How can a helical binder grip a surface of strands where greasy side chains lie among lysines and carboxylates? It must cover the former without stranding the latter away from water. Here the target is a Clostridium phosphatidylinositol kinase, possibly a single domain of it, and the design is a 63-residue minibinder.

Target sequence: MTNNHIEDKEHTHKNEPHIHGGKYIGEKKDGKAHGEGTYLYKDGSKYVGQWKDDKMHGQGVHTWACGEKYIGQWENDDKHGYGIYTWPDGESYVGQWKNGIKYGDGIYTFSNGEKYIGEWKDDKIHGEGIYICEDGEKYIGTWEDDEAVSYKKI

Starting binder: MEILEEIAEELSEFGDEEVDEKIEQLKYLLFKFPQNKGDDDKDELLEEIVKLIFDIARIIIKR

A model of the two together, with the target as the first chain:
């Protein structure tokens, strides 16, 4: 490991307002999306899942026109709880989300097949973890803001 | 789920009796995950899988 900086994807797509430019098909309560339903965005993005008072809530699958995808829990239009996020280049994150942000325990797979199993804060690798290199070498250590602070080969 | 199966295999290399037992449990959960089609249990199963991976990881880190 000659470079201490990790090149994970720092941001995921934020949700767009559901009020304009899309079509809702599904259950409603008091004129609002509530229960099971699908929202089709103008740009070709889509959400299929649970709703509460016009907000994505509970279990759902969101696909973005760019090819990114999230499968998991939602709260107030934000990714929340446990979920799987995938990018079209083969990268992925499996773990915890809060307010649409990667946090807590998460497993990241890079496009080259390297992996990080560890803690996240504010969409960045932050805390203790295991890093698995492309050749199978493994390191345990501590990261701060995507930067390795200390580590040892195991 | 192929990615998580690779994780299970990588972590199994640090096996002692405690880790091996948890790896076996993890492989079972990963086998079940694709078979829960149309079932609400998939979200709970994902949470269980991630928690187990981190239980194993924390054992390895503390060695």

Every structure and outcome here comes from computation, not experiment. Each trial mutates the reference, the best binder so far, and its mutations carry forward only where stated. Target residues are marked as such; all others are the binder's.

Problem 1. On helix 3, F54 covers target D105, G106, I107, I117 and G118, while R58 forms a salt bridge with that aspartate. What does F54→V/R58→K do?

Solution. The predicted effect is strongly negative. V54 reaches only target D105, which K58 merely grazes. Lost coverage and lost charge pairing may both contribute.

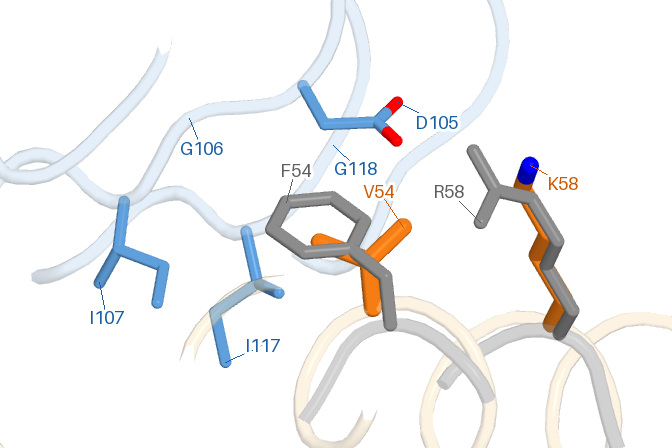
F54→V/R58→K near target D105, I107 and I117, with old side chains gray, new ones orange and target residues blue. Each close-up shows one of several predicted models, with close polar atoms joined by dashes; the text goes by what most predictions agree on, which may be fewer bonds.

Problem 2. D43 hydrogen-bonds to target Q59, F54 covers its patch, and I61 rests against target G129, I130 and I140. How does D43→V/F54→V/I61→R fare?

Solution. It is inferior by the score. The binder shifts, the hydrogen bond disappears, and R61 pairs with target D105, probably poor compensation for the abandoned isoleucines.

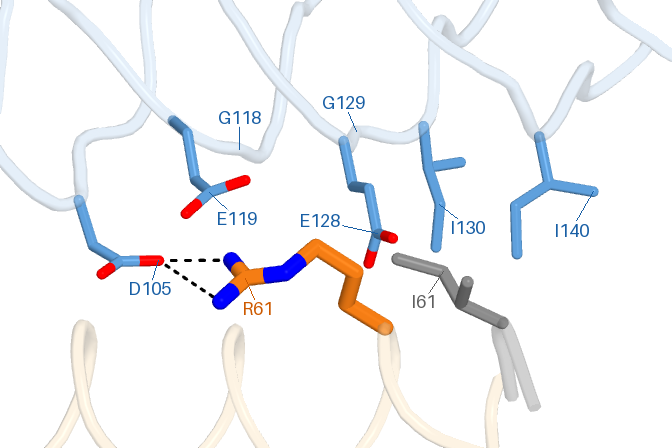
I61→R near target D105, I130 and I140.

Problem 3. On helix 1, E10 touches target I132 and pairs with target K138; F54 and R58 share target D105. What follows from E10→I/F54→I/R58→T?

Solution. A large negative effect is predicted. The binder cannot be placed reliably, so contacts offer no explanation.

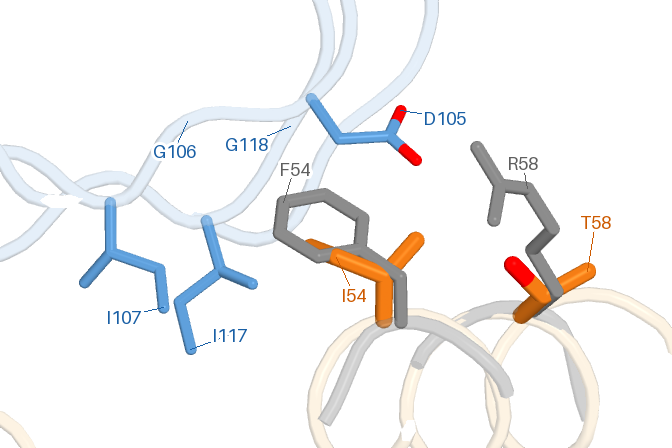
F54→I/R58→T overlaid on the reference pose, near target D105 and I107.

Problem 4. D40 has no lasting partner, while I61 meets target G129, I130 and I140. What about D40→E/I61→L?

Solution. The predicted effect is negative. L61 keeps those neighbors, though I3 leaves target T109. Leucine's branching may fit less well, but its effect is not isolated.

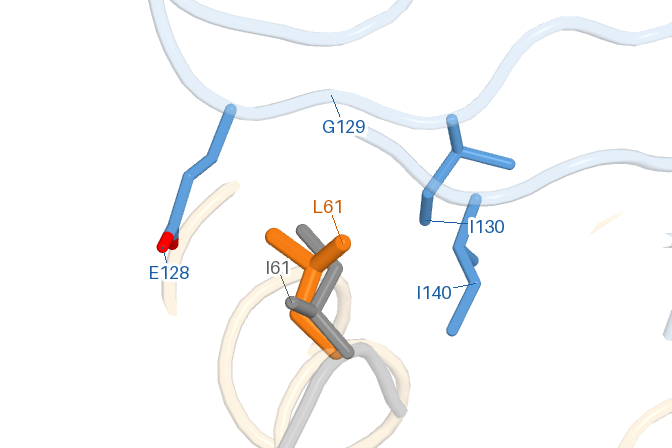
I61→L near target I130 and I140.

Problem 5. E10 and R58 form salt bridges with target K138 and D105, respectively. How does E10→I/R58→K compare?

Solution. By the score, it is inferior. I10 touches target K115 and I132, while K58 disengages. Losing both bridges may be the cost, though their shares are unknown.

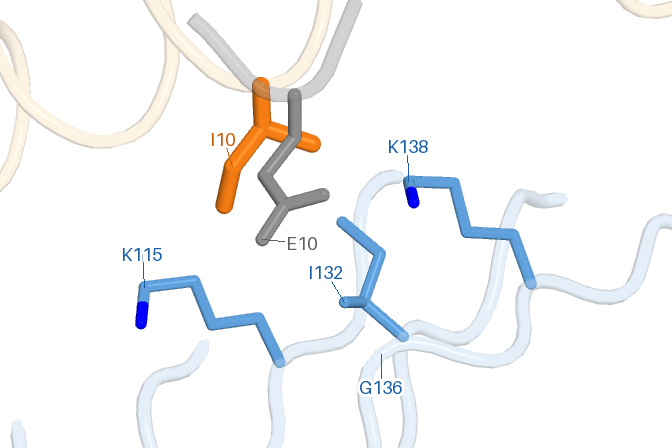
E10→I near target K115, I132 and K138.

Problem 6. On helix 1, E6 pairs with target K115, and I7 nestles among target I107, K115 and I117. What does E6→R/I7→L bring?

Solution. The variant is far inferior by the score, with no dependable binding geometry. Arginine plausibly repels the lysine that glutamate attracts, and leucine may contribute too.

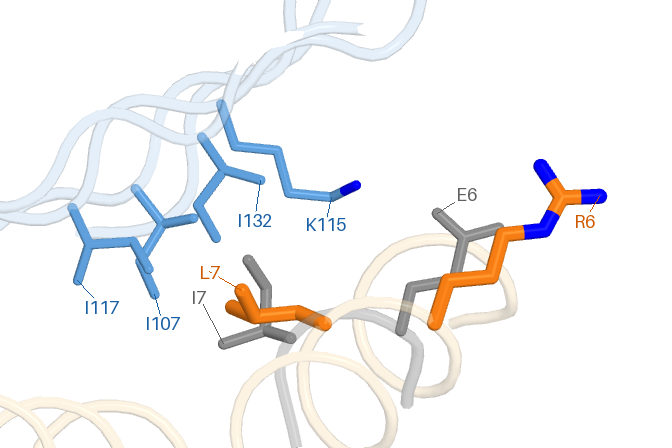
E6→R/I7→L near target I107, K115 and I117.

Problem 7. L4 touches target V94, and E10 reaches target I132 and K138. What happens with L4→Y/E10→D?

Solution. The predicted effect is sharply negative. Y4 retains its neighbor, D10 moves its salt bridge to target K115, and D43 loses its hydrogen bond. Added bulk or redirected charge pairing may disturb the wider interface.

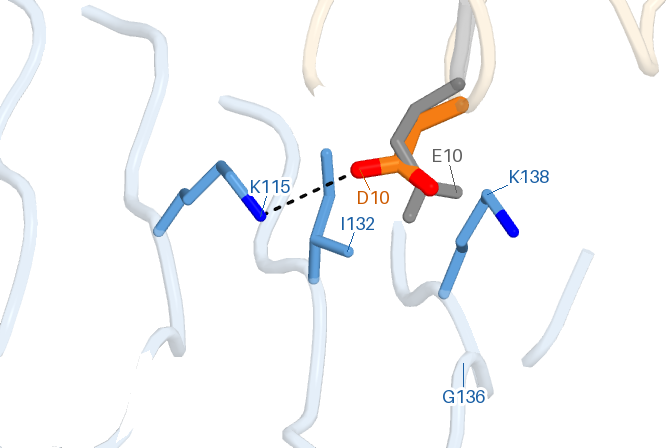
E10→D near target K115 and K138.

Problem 8. On helix 3, E47 leans on target Y82, K51 brushes it, and F54 spans the patch around target I107. How does E47→D/K51→M/F54→L fare?

Solution. The predicted effect is roughly neutral, and the reference stays. In a shifted pose, D47 hydrogen-bonds to target Q59 and Q73, while M51 and L54 meet target Y82. These contacts may offset losing the phenyl ring.

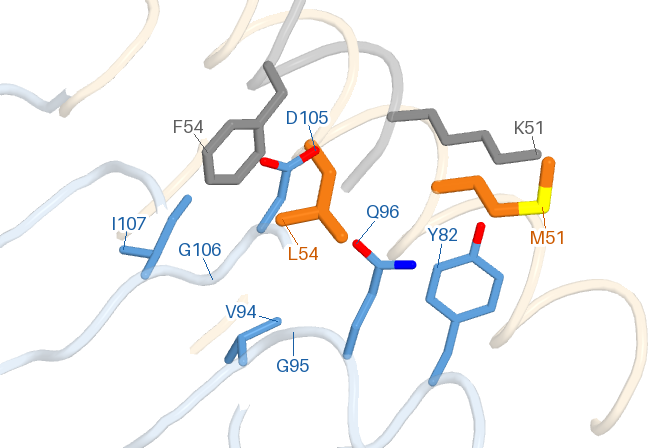
K51→M/F54→L near target Y82, Q96 and D105.

Problem 9. L11 skims target I117 and I130, F14 lies against target K138 and I154, and F54 occupies its usual patch. What does L11→M/F14→M/F54→I do?

Solution. It is inferior by the score. Both methionines find hydrophobic partners, but I54 keeps only target D105, suggesting that lost coverage outweighs the gains.

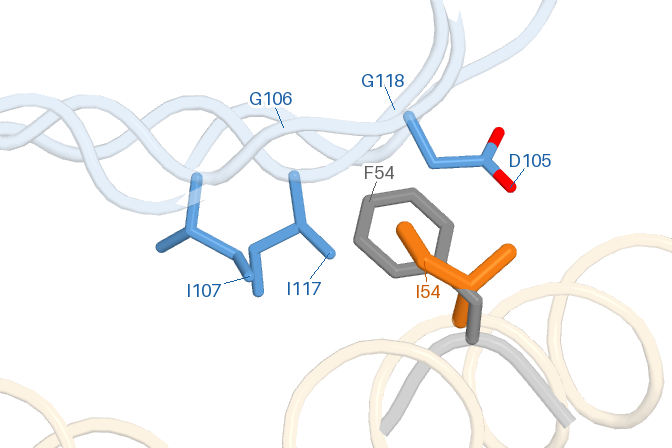
F54→I near target D105, I107 and I117.

Problem 10. F14 contacts target K138 and I154, while loop residue N36 and helix 3 residue D39 lack steady partners. What follows from F14→Y/N36→T/D39→W?

Solution. The predicted effect is positive, and this becomes the reference. Y14 keeps the same neighbors and T36 stays unengaged. W39 now lies against target Q59 and V61, and D43 gains a hydrogen bond to target Q73. The broad indole ring plausibly helps by extending the interface, although no mutation is tested alone.

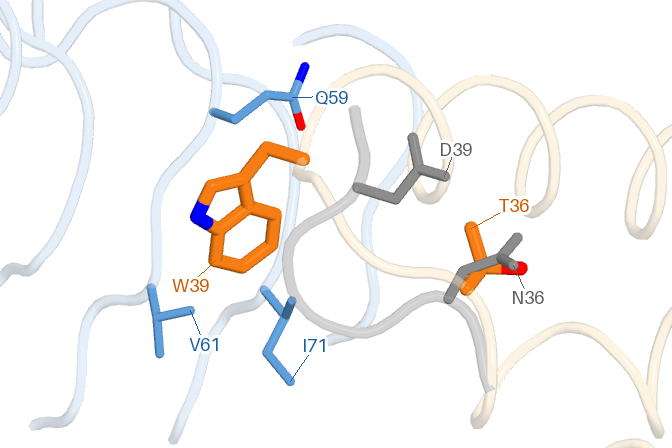
N36→T/D39→W near target Q59, V61 and I71, with the old binder overlaid on the new pose.

Problem 11. E47 touches target Y82, and R58 pairs with target D105. What about E47→N/R58→P?

Solution. The score rates it far inferior, and no trustworthy pose emerges. Proline cannot form the salt bridge and lacks a backbone amide hydrogen, so it may also distort helix 3.

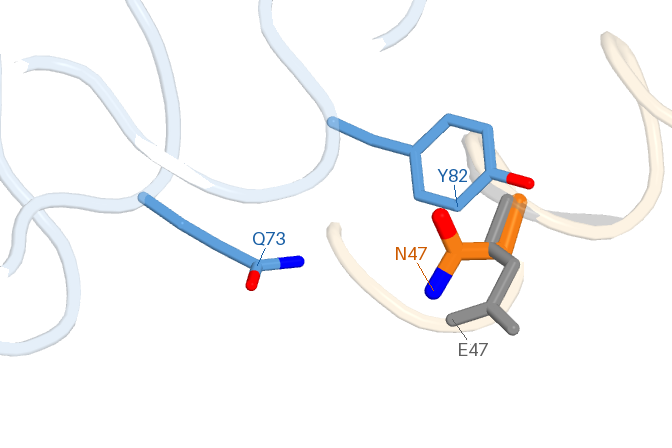
E47→N overlaid on the reference pose, near target Q73 and Y82.

Problem 12. L4 now meets target V94 and I107, while I61 meets target G129, I130 and I140. How does L4→M/I61→L compare?

Solution. The predicted effect is strongly negative. Both replacements keep their partners, and I7 slips off target I107, which hardly explains so large a drop. Leucine at 61 again accompanies a loss, hinting that shape matters there.

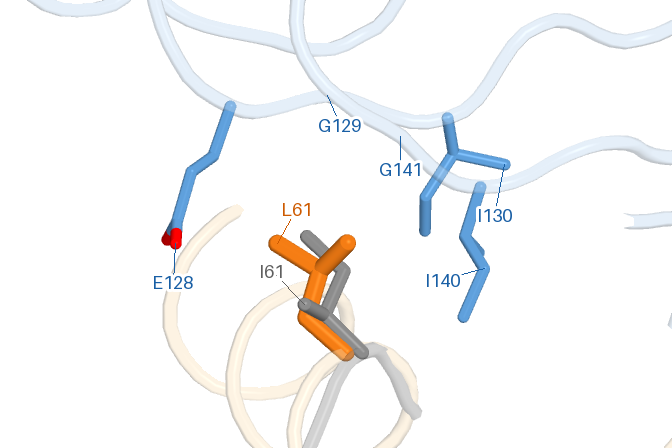
I61→L near target G129, I130 and I140.

Problem 13. L11 now rests on target I117, and I60 on target I130. What does L11→F/I60→Y bring?

Solution. This variant is much inferior by the score. F11 adds target I130 and K138, while Y60 takes up target I154, which Y14 loses. The larger rings may crowd one another despite making new contacts.

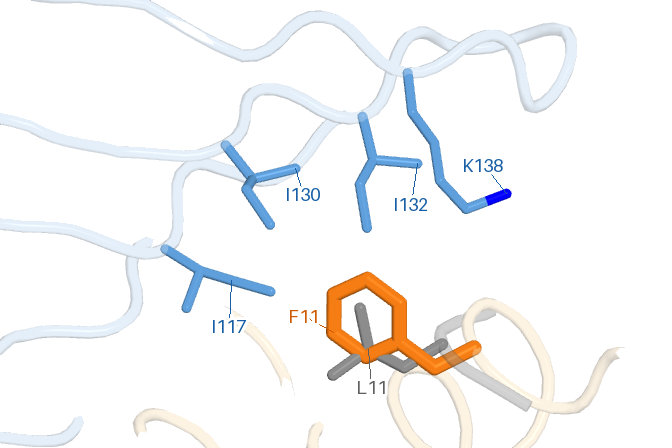
L11→F near target I117, I130 and K138.

Problem 14. I3 sits against target T109, while E10 touches target I132 and pairs with target K138. What happens with I3→T/E10→I?

Solution. It is superior by the score and becomes the reference. T3 only brushes target T109 and K115, while I10 lies against target I132 and K138. Isoleucine may suit the hydrocarbon parts of both neighbors, with E13 still available to balance the lysine's charge. Trial 5 pairs E10→I with R58→K in an earlier reference and loses, so the accompanying mutations appear to matter.

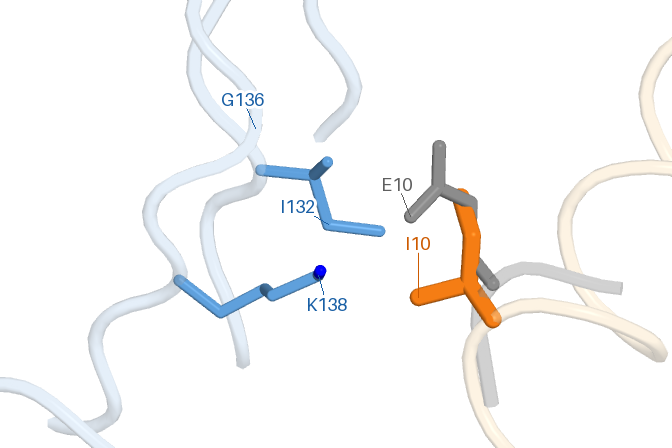
E10→I near target I132 and K138.

Problem 15. E2, at the start of helix 1, has no stable target contact, and K51 just grazes target Y82. What does E2→K/K51→Q do?

Solution. A strongly negative effect is predicted. Contacts are essentially unchanged and do not explain it.

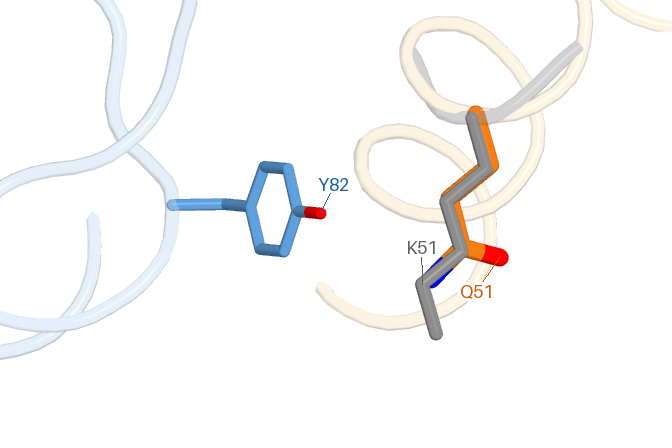
K51→Q near target Y82.

Problem 16. I7 touches target K115 and I117, F54 covers its patch, and R58 pairs with target D105. How does I7→V/F54→V/R58→K fare?

Solution. By the score, it is inferior. V7 keeps its partners, but V54 retains only target D105 and the salt bridge disappears. V50 gains target V94, G95 and I107, apparently too little to compensate.

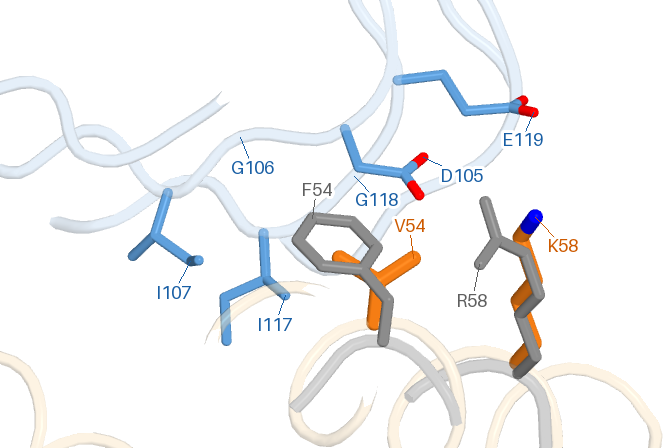
F54→V/R58→K near target D105, I107 and E119.

The best design comes from trial 14 and carries I3→T/E10→I/F14→Y/N36→T/D39→W. It is far superior to the start by the score, and its interface is predicted with confidence.

Final binder: METLEEIAEILSEYGDEEVDEKIEQLKYLLFKFPQTKGWDDKDELLEEIVKLIFDIARIIIKR

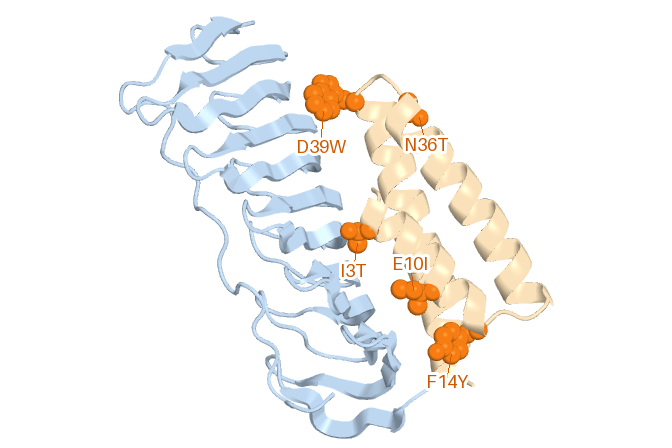
The final complex, with the target pale blue, the binder pale orange and side chains that differ from the start as orange spheres.

The predictions favor two helices that cover the target's isoleucines and meet nearby charges with opposite ones. On helix 3, that means a broad ring at 54 over target G106, I107, I117 and G118, arginine at 58 for target D105, and isoleucine at 61 against target I130 and I140. L46, V50 and I53 supply further hydrophobic contact, and tryptophan at 39 extends it to target V61.

On helix 1, they favor aliphatic side chains at 4 and 7, with isoleucine at 10 in this background. Glutamates at 6 and 13 pair with target K115 and K138, and tyrosine at 14 hydrogen-bonds to the backbone of target I154 in the final model.

The combinations predicted to bind worse warn against valine or isoleucine at 54, replacing R58 or I61, a positive charge at 6, and bulky rings at 11 and 60 together. Because every trial changes several residues, each preference remains an inference.